A Minibinder for an AraC Effector-Binding Domain

The binder covered a surface of helices, strands and loops, rich in aromatic side chains with polar and charged groups among them. This surface belonged to an AraC effector-binding domain-containing protein from Actinomycetes. All structures and changes in binding described here were predicted, not measured.

The target sequence, possibly one domain of the protein, was: MSYQVSIEQVQACRTAVVAATTSWAQFPALWGTLLGEVWASVRAAGAASGCRTVMLYHDDVPNVEVGVALREACPLTGRVVPSVLPAGLVATTVHRGPYAALAAAHQAVLDHCSAGGLRPAGPRWEIYGDHRDDPADLETEIYWLLSAPEDRGAVSAAAAMSNRSVT

The starting design, a 75-residue minibinder, was: DDRRDDRRDDRRDRRELLNRLQQIIKKVKKRYGDDVVSKFQSLRRRILQNPDNEEVENQALQEFFLLVQFVNREQ

Backbone model:
Amino acid sequence: MSYQVSIEQVQACRTAVVAATTSWAQFPALWGTLLGEVWASVRAAGAASGCRTVMLYHDDVPNVEVGVALREACPLTGRVVPSVLPAGLVATTVHRGPYAALAAAHQAVLDHCSAGGLRPAGPRWEIYGDHRDDPADLETEIYWLLSAPEDRGAVSAAAAMSNRSVT
Amino acid sequence: DDRRDDRRDDRRDRRELLNRLQQIIKKVKKRYGDDVVSKFQSLRRRILQNPDNEEVENQALQEFFLLVQFVNREQ
């Protein structure tokens, strides 16, 4: 049994990020550049201690936010901006193991949602634990934001995604 | 070294690690072009150039293996 999926209410988590619209072909090269800028800004602010790398996907374009979860607000530079991982009802699990197997953890969350009649809203994110030399010991928290149960929520979610800042 | 006095293999050391990263880079190059490969090479170089800085190594290793995952999602 690989994954225990929970449904939880979470509060917004403050982040420092660069937001971008990209393609899956371009994303790997872009990601490294953006993450480097975020860490440089947070480190210059003296706020790097205890921060964890995060990856937020708003949709499947993808529109992304690359960065770090902050312990507290700090001044940011360049194109690095404050943002949040969304508050709301989520389906969540912890993946223990190599990052190469993260797709299986995401699928387990989606399968749990489908079996329970829960609808993902679109956004999902990953929070990476500390590096471990043995990949079997890596931990990654996985979150999928869920739609409200009301039928009109899907229209509101689409409008919110079209309003988000890109590139 | 006799600190733990076990059968710990020195090939798990930085030399074996850097060798393993290079093999991953070759596999990525076979599949993807030079733009992505240069990001991997830069991260491996950062590890090589900072052997006594655990924080730099850990961050670079995290970035390296996340980048592997992002490349594979491309598929």

The binder met the target mainly through its fourth helix. Each mutant was made from the best design so far, called the template, and compared with it.

The first mutant changed binder glutamine 69 to leucine and valine 71 to lysine. Gln69 had rested against target Tyr99 and Leu102, and Val71 against Pro28. Considered together, the substitutions greatly worsened predicted binding. No reliable pose emerged. A charge beside the nonpolar proline may have been costly, but neither substitution was tested alone.

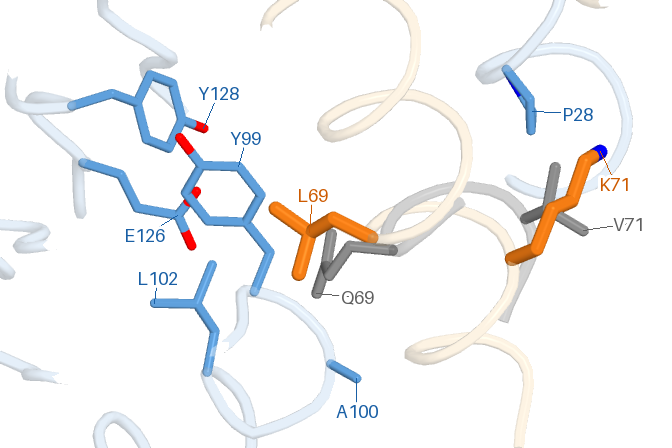
Glutamine 69 to leucine and valine 71 to lysine, overlaid on the template's pose near target Pro28, Tyr99 and Leu102, with old side chains gray, new ones orange and target residues blue. The close-ups each come from a single predicted structure, whose polar contacts are dashed; the description keeps to bonds found in a majority of the models.

The next substitution was glutamate 63 to glutamine, where the binder lay against target Trp31 and Leu35. Against the target, this made for a far worse predicted binder. The mutant could not be placed with confidence. Glutamine keeps glutamate's shape without its charge, and the old contacts did not explain so large a loss.

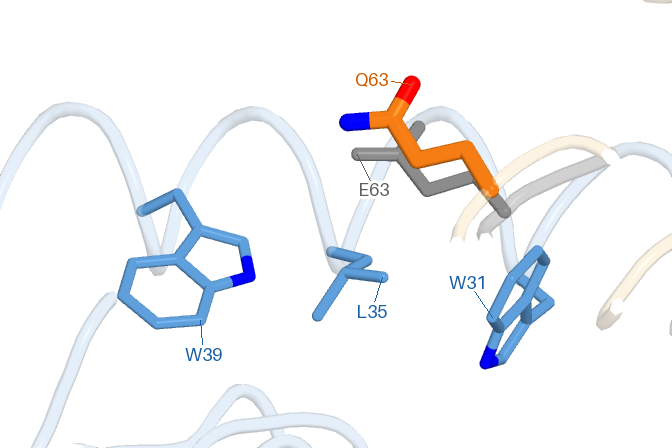
Glutamate 63 to glutamine, overlaid on the template's pose near target Trp31, Leu35 and Trp39.

Valine 56 to glutamate altered a fourth-helix residue with no lasting target contact. The change helped predicted binding. Glu56 formed a salt bridge with target Arg43, which probably outweighed a new, repulsive approach of binder Arg46 to the same arginine. This mutant became the template.

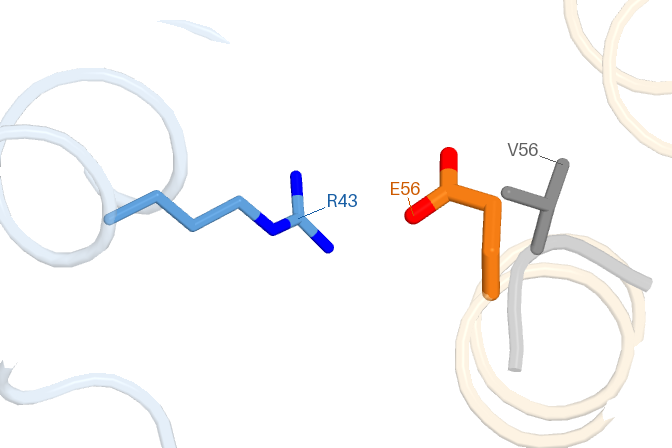
Valine 56 to glutamate, beside target Arg43.

Leucine 61 to tyrosine came with glutamine 75 to leucine. Leu61 had leaned on target His131, while the terminal Gln75 only grazed Trp24 and Ala25. Taken as a pair, they sharply worsened predicted binding. The pose was uncertain. Tyrosine may have been too bulky beside His131, though the two effects could not be separated.

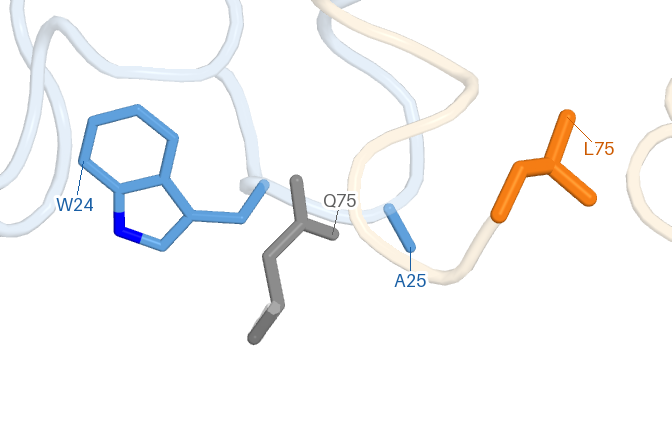
Glutamine 75 to leucine, overlaid on the template's pose near target Trp24 and Ala25.

Glutamine 62 to asparagine shortened a side chain that hydrogen-bonded to target Thr53 and the backbone of Gly129. It made for a much worse binder in the prediction. Asn62 kept the Thr53 bond and gained one to Tyr99, but lost Gly129. One methylene shorter, it probably could not bridge both original partners.

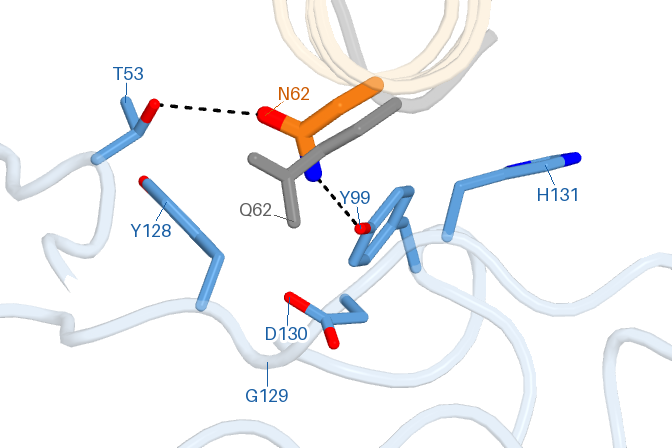
Glutamine 62 to asparagine, among target Thr53, Tyr99 and Gly129.

Aspartate 13 to arginine reversed a charge in a binder loop, at a position with no regular target partner. The change was about neutral for predicted binding. Arg13 only brushed target Asp133, apparently too lightly for the opposite charges to matter, and it was not kept.

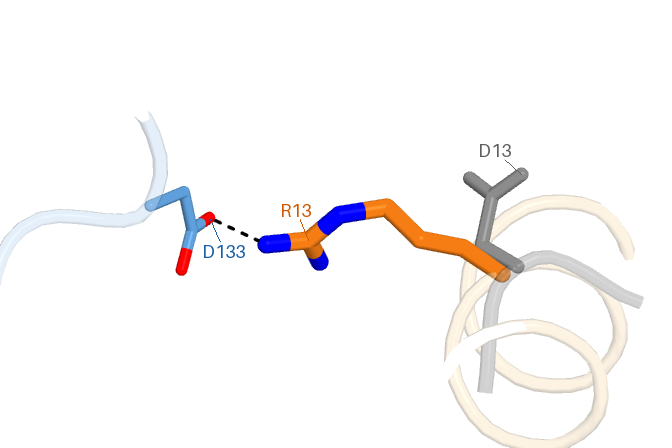
Aspartate 13 to arginine, near target Asp133.

Glutamate 63 to glutamine was then made in the template carrying Glu56, where Glu63 still touched target Trp31 and Leu35. Considered in this background, it again greatly worsened predicted binding. Gln63 touched Leu35 but not Trp31, and binder Glu74 gained a contact with target Ala25. The helix may have sat less well against the tryptophan.

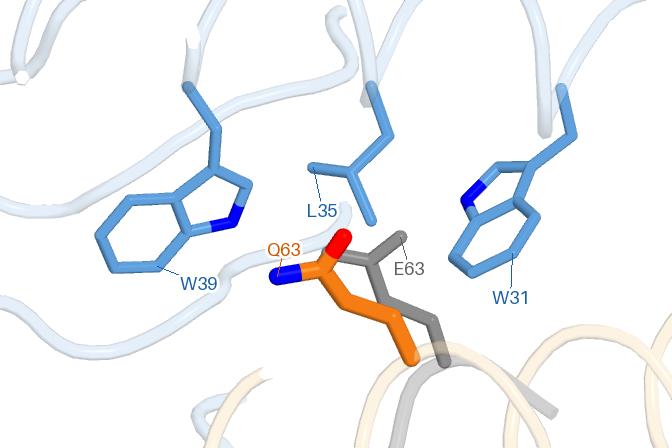
Glutamate 63 to glutamine, beside target Trp31, Leu35 and Trp39.

Another mutant combined arginine 46 to tryptophan with glutamate 63 to methionine. Arg46, on the third helix, had sat near the like charge of target Arg43, and Glu63 against Trp31 and Leu35. The pair made for a far poorer modelled binder, with no dependable pose. Any relief of repulsion was apparently outweighed, though either hydrophobic newcomer could have been responsible.

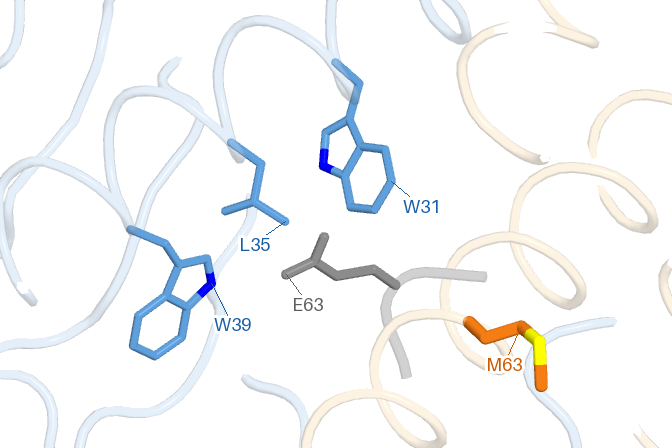
Glutamate 63 to methionine, overlaid on the template's pose near target Trp31, Leu35 and Trp39.

Leucine 66 to serine was paired with glutamine 69 to arginine. Leu66 had nestled among target Trp31, Tyr99 and Tyr128, and Gln69 against Tyr99. The double change badly hurt predicted binding and left the pose unresolved. A small polar serine would plausibly leave a gap among those rings, but the arginine may also have contributed.

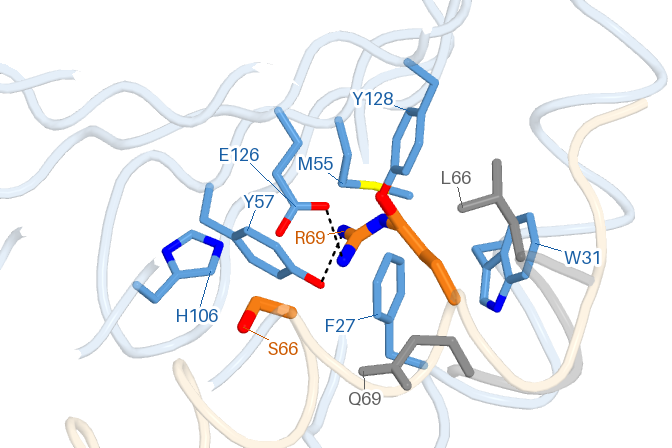
Leucine 66 to serine and glutamine 69 to arginine, with target residues including Trp31, Tyr57 and Tyr128.

Phenylalanine 70 to glutamate replaced a ring that lay against target Phe27, Pro28 and Trp31. Taken alone, this substitution severely worsened predicted binding. No convincing pose was found. It probably both removed hydrophobic packing and put a carboxylate, which is costly to strip of water, against a nonpolar patch.

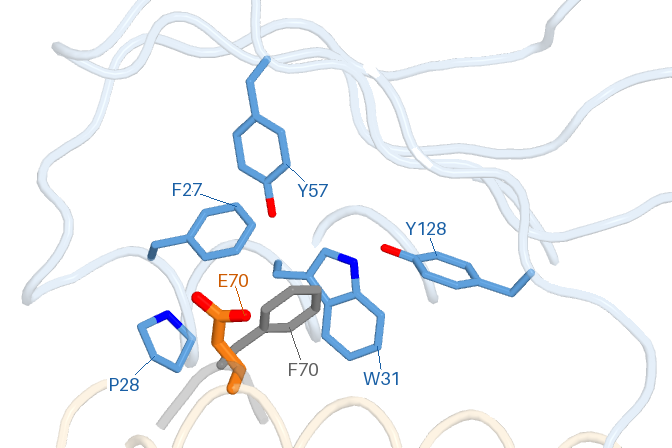
Phenylalanine 70 to glutamate, overlaid on the template's pose near target Phe27, Pro28 and Trp31.

Glutamate 63 to glutamine was next paired with glutamine 69 to tyrosine. Glu63 had touched target Trp31 and Leu35, and Gln69 had touched Tyr99. Against the target, the pair made for a better predicted binder. Gln63 kept both contacts, Tyr69 reached Leu102 as well as Tyr99, and binder Glu74 met target Ala25. Since Gln63 alone had fared far worse in the same template, the tyrosine made the difference, perhaps because its broad ring steadied the helix. Whether Gln63 added anything was unknown, as Tyr69 was never tried without it. Both joined Glu56 in the new template.

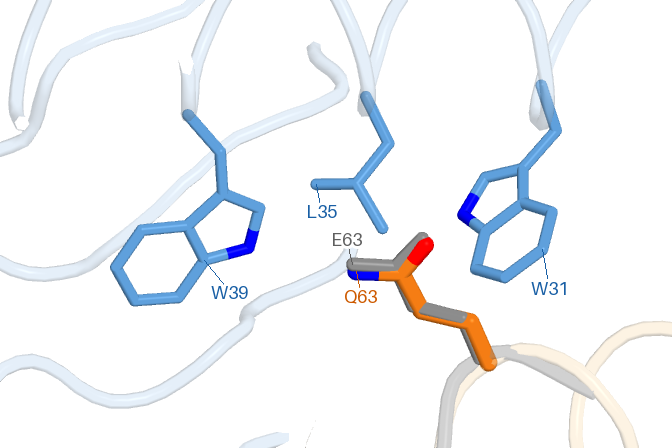
Glutamate 63 to glutamine, with target Trp31, Leu35 and Trp39.

Leucine 17 to isoleucine altered a second-helix residue with no persistent target contact. The change was roughly neutral for computed binding. Ile17 grazed target Asp133, and the contact between binder Glu74 and target Ala25 disappeared, suggesting that neither mattered much. The template stayed as it was.

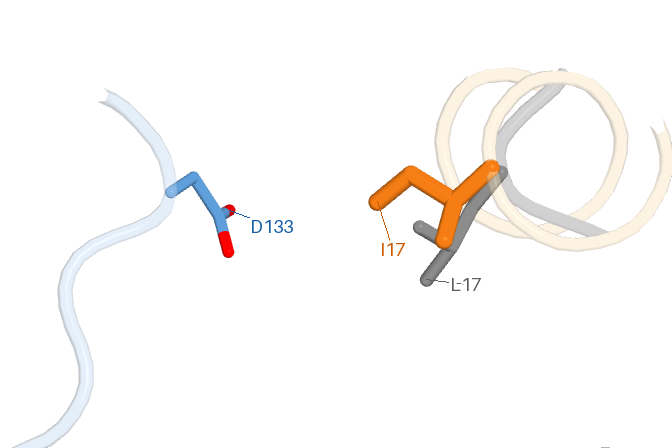
Leucine 17 to isoleucine, near target Asp133.

Arginine 44 to glutamine came with glutamine 62 to asparagine. Arg44 had no steady partner on the target, whereas Gln62 bridged Thr53 and Gly129. Considered together, they worsened predicted binding. Gln44 stayed out of contact, and Asn62 bonded to Tyr99 and the Gly129 backbone but not Thr53, again suggesting too short a reach. Elsewhere, binder Lys39 shifted and Glu55 bonded to target Ser49, while binder Phe65 and Phe70 lost contact with Tyr99 and Pro28, respectively.

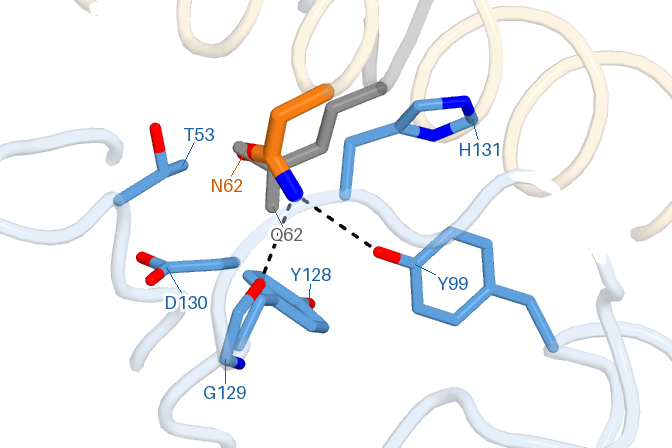
Glutamine 62 to asparagine, beside target Thr53, Tyr99 and Gly129.

Aspartate 13 to arginine was combined with glutamate 74 to alanine. Asp13 had made no lasting contact, and Glu74 had rested on target Ala25. The pair made for an essentially unchanged predicted binder and was not kept. Arg13 skimmed target Asp133, and Ala74 lightly touched Trp24, Ala25 and Pro28, so a long side chain at position 74 seemed dispensable.

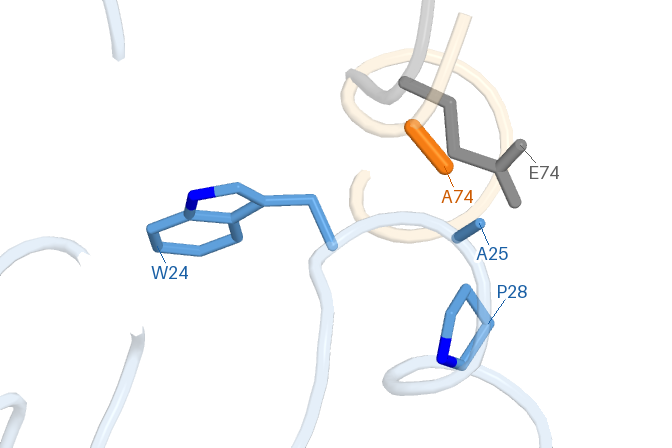
Glutamate 74 to alanine, near target Trp24, Ala25 and Pro28.

Lysine 30 to glutamate accompanied glutamine 62 to asparagine. Lys30 had no regular target contact, while Gln62 held its bonds to Thr53 and Gly129. The combined change hurt predicted binding. Glu30 found no partner, and Asn62 again traded Thr53 for Tyr99. Binder Lys39 lost target Ala29 and Thr33, and Gln63 lost Trp31. New contacts, including a salt bridge from binder Arg14 to target Asp133, apparently did not compensate. Asparagine was the likelier cause, given its earlier effect alone.

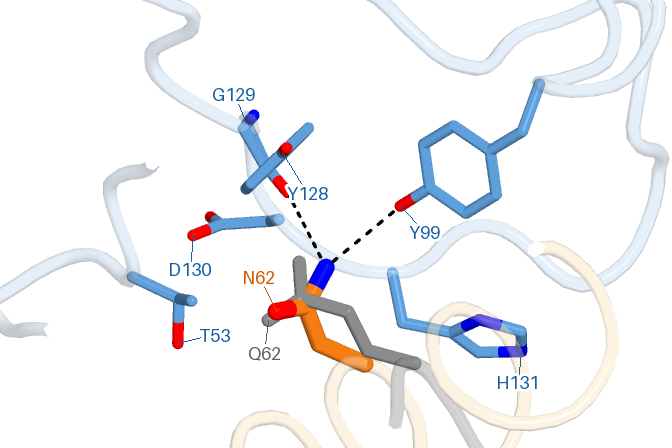
Glutamine 62 to asparagine, with target Thr53, Tyr99 and Gly129.

Leucine 17 to isoleucine was paired with glycine 33 to proline, the latter in a binder loop. Neither old residue had consistently touched the target. Taken together, they left predicted binding about the same and were not kept. Ile17 brushed target Asp133, Pro33 made no steady contact, and binder Glu74 lost target Ala25. Both positions probably lay too far from the main interface to matter.

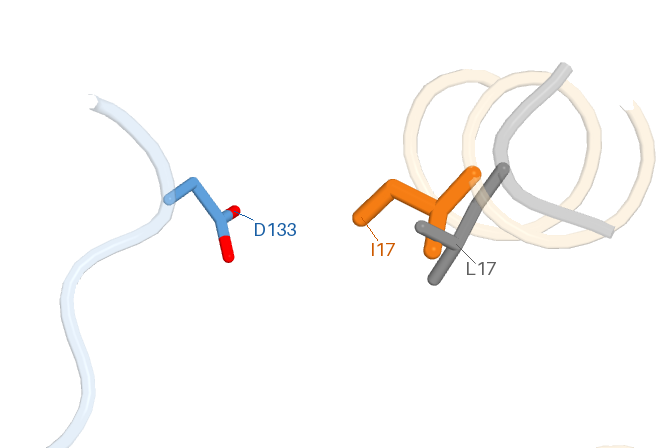
Leucine 17 to isoleucine, beside target Asp133.

The best design overall carried valine 56 to glutamate, glutamate 63 to glutamine and glutamine 69 to tyrosine. It was predicted to bind far better than the start, with a confidently modelled interface.

Its sequence was: DDRRDDRRDDRRDRRELLNRLQQIIKKVKKRYGDDVVSKFQSLRRRILQNPDNEEEENQALQQFFLLVYFVNREQ

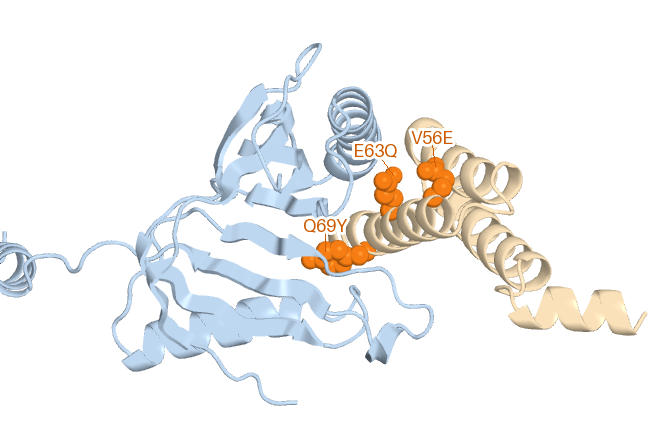
The whole final complex, with the target pale blue, the binder pale orange and the side chains that differ from the start as orange spheres.

The predictions favored a binder that laid one helix across the target's aromatic surface. Its core used large nonpolar side chains, with binder Leu66 among target Trp31, Tyr99 and Tyr128, and Phe70 against Phe27, Pro28 and Trp31. Binder Leu61, Phe65, Leu67 and Val71 extended that packing, though none was tested alone. The predictions also favored tyrosine at 69 against target Tyr99 and Leu102, a negative charge at 56 facing Arg43, and glutamine's full length at 62 to bridge Thr53 and Gly129.

They disfavored a negative charge at 70, a shorter amide at 62, and replacing Glu63 without Tyr69 present. Serine at 66, lysine at 71, tyrosine at 61, tryptophan at 46, and leucine or arginine at 69 were suspect, but only from paired substitutions. The changes tried at binder positions 13, 17, 33 and 74 made little difference to predicted binding.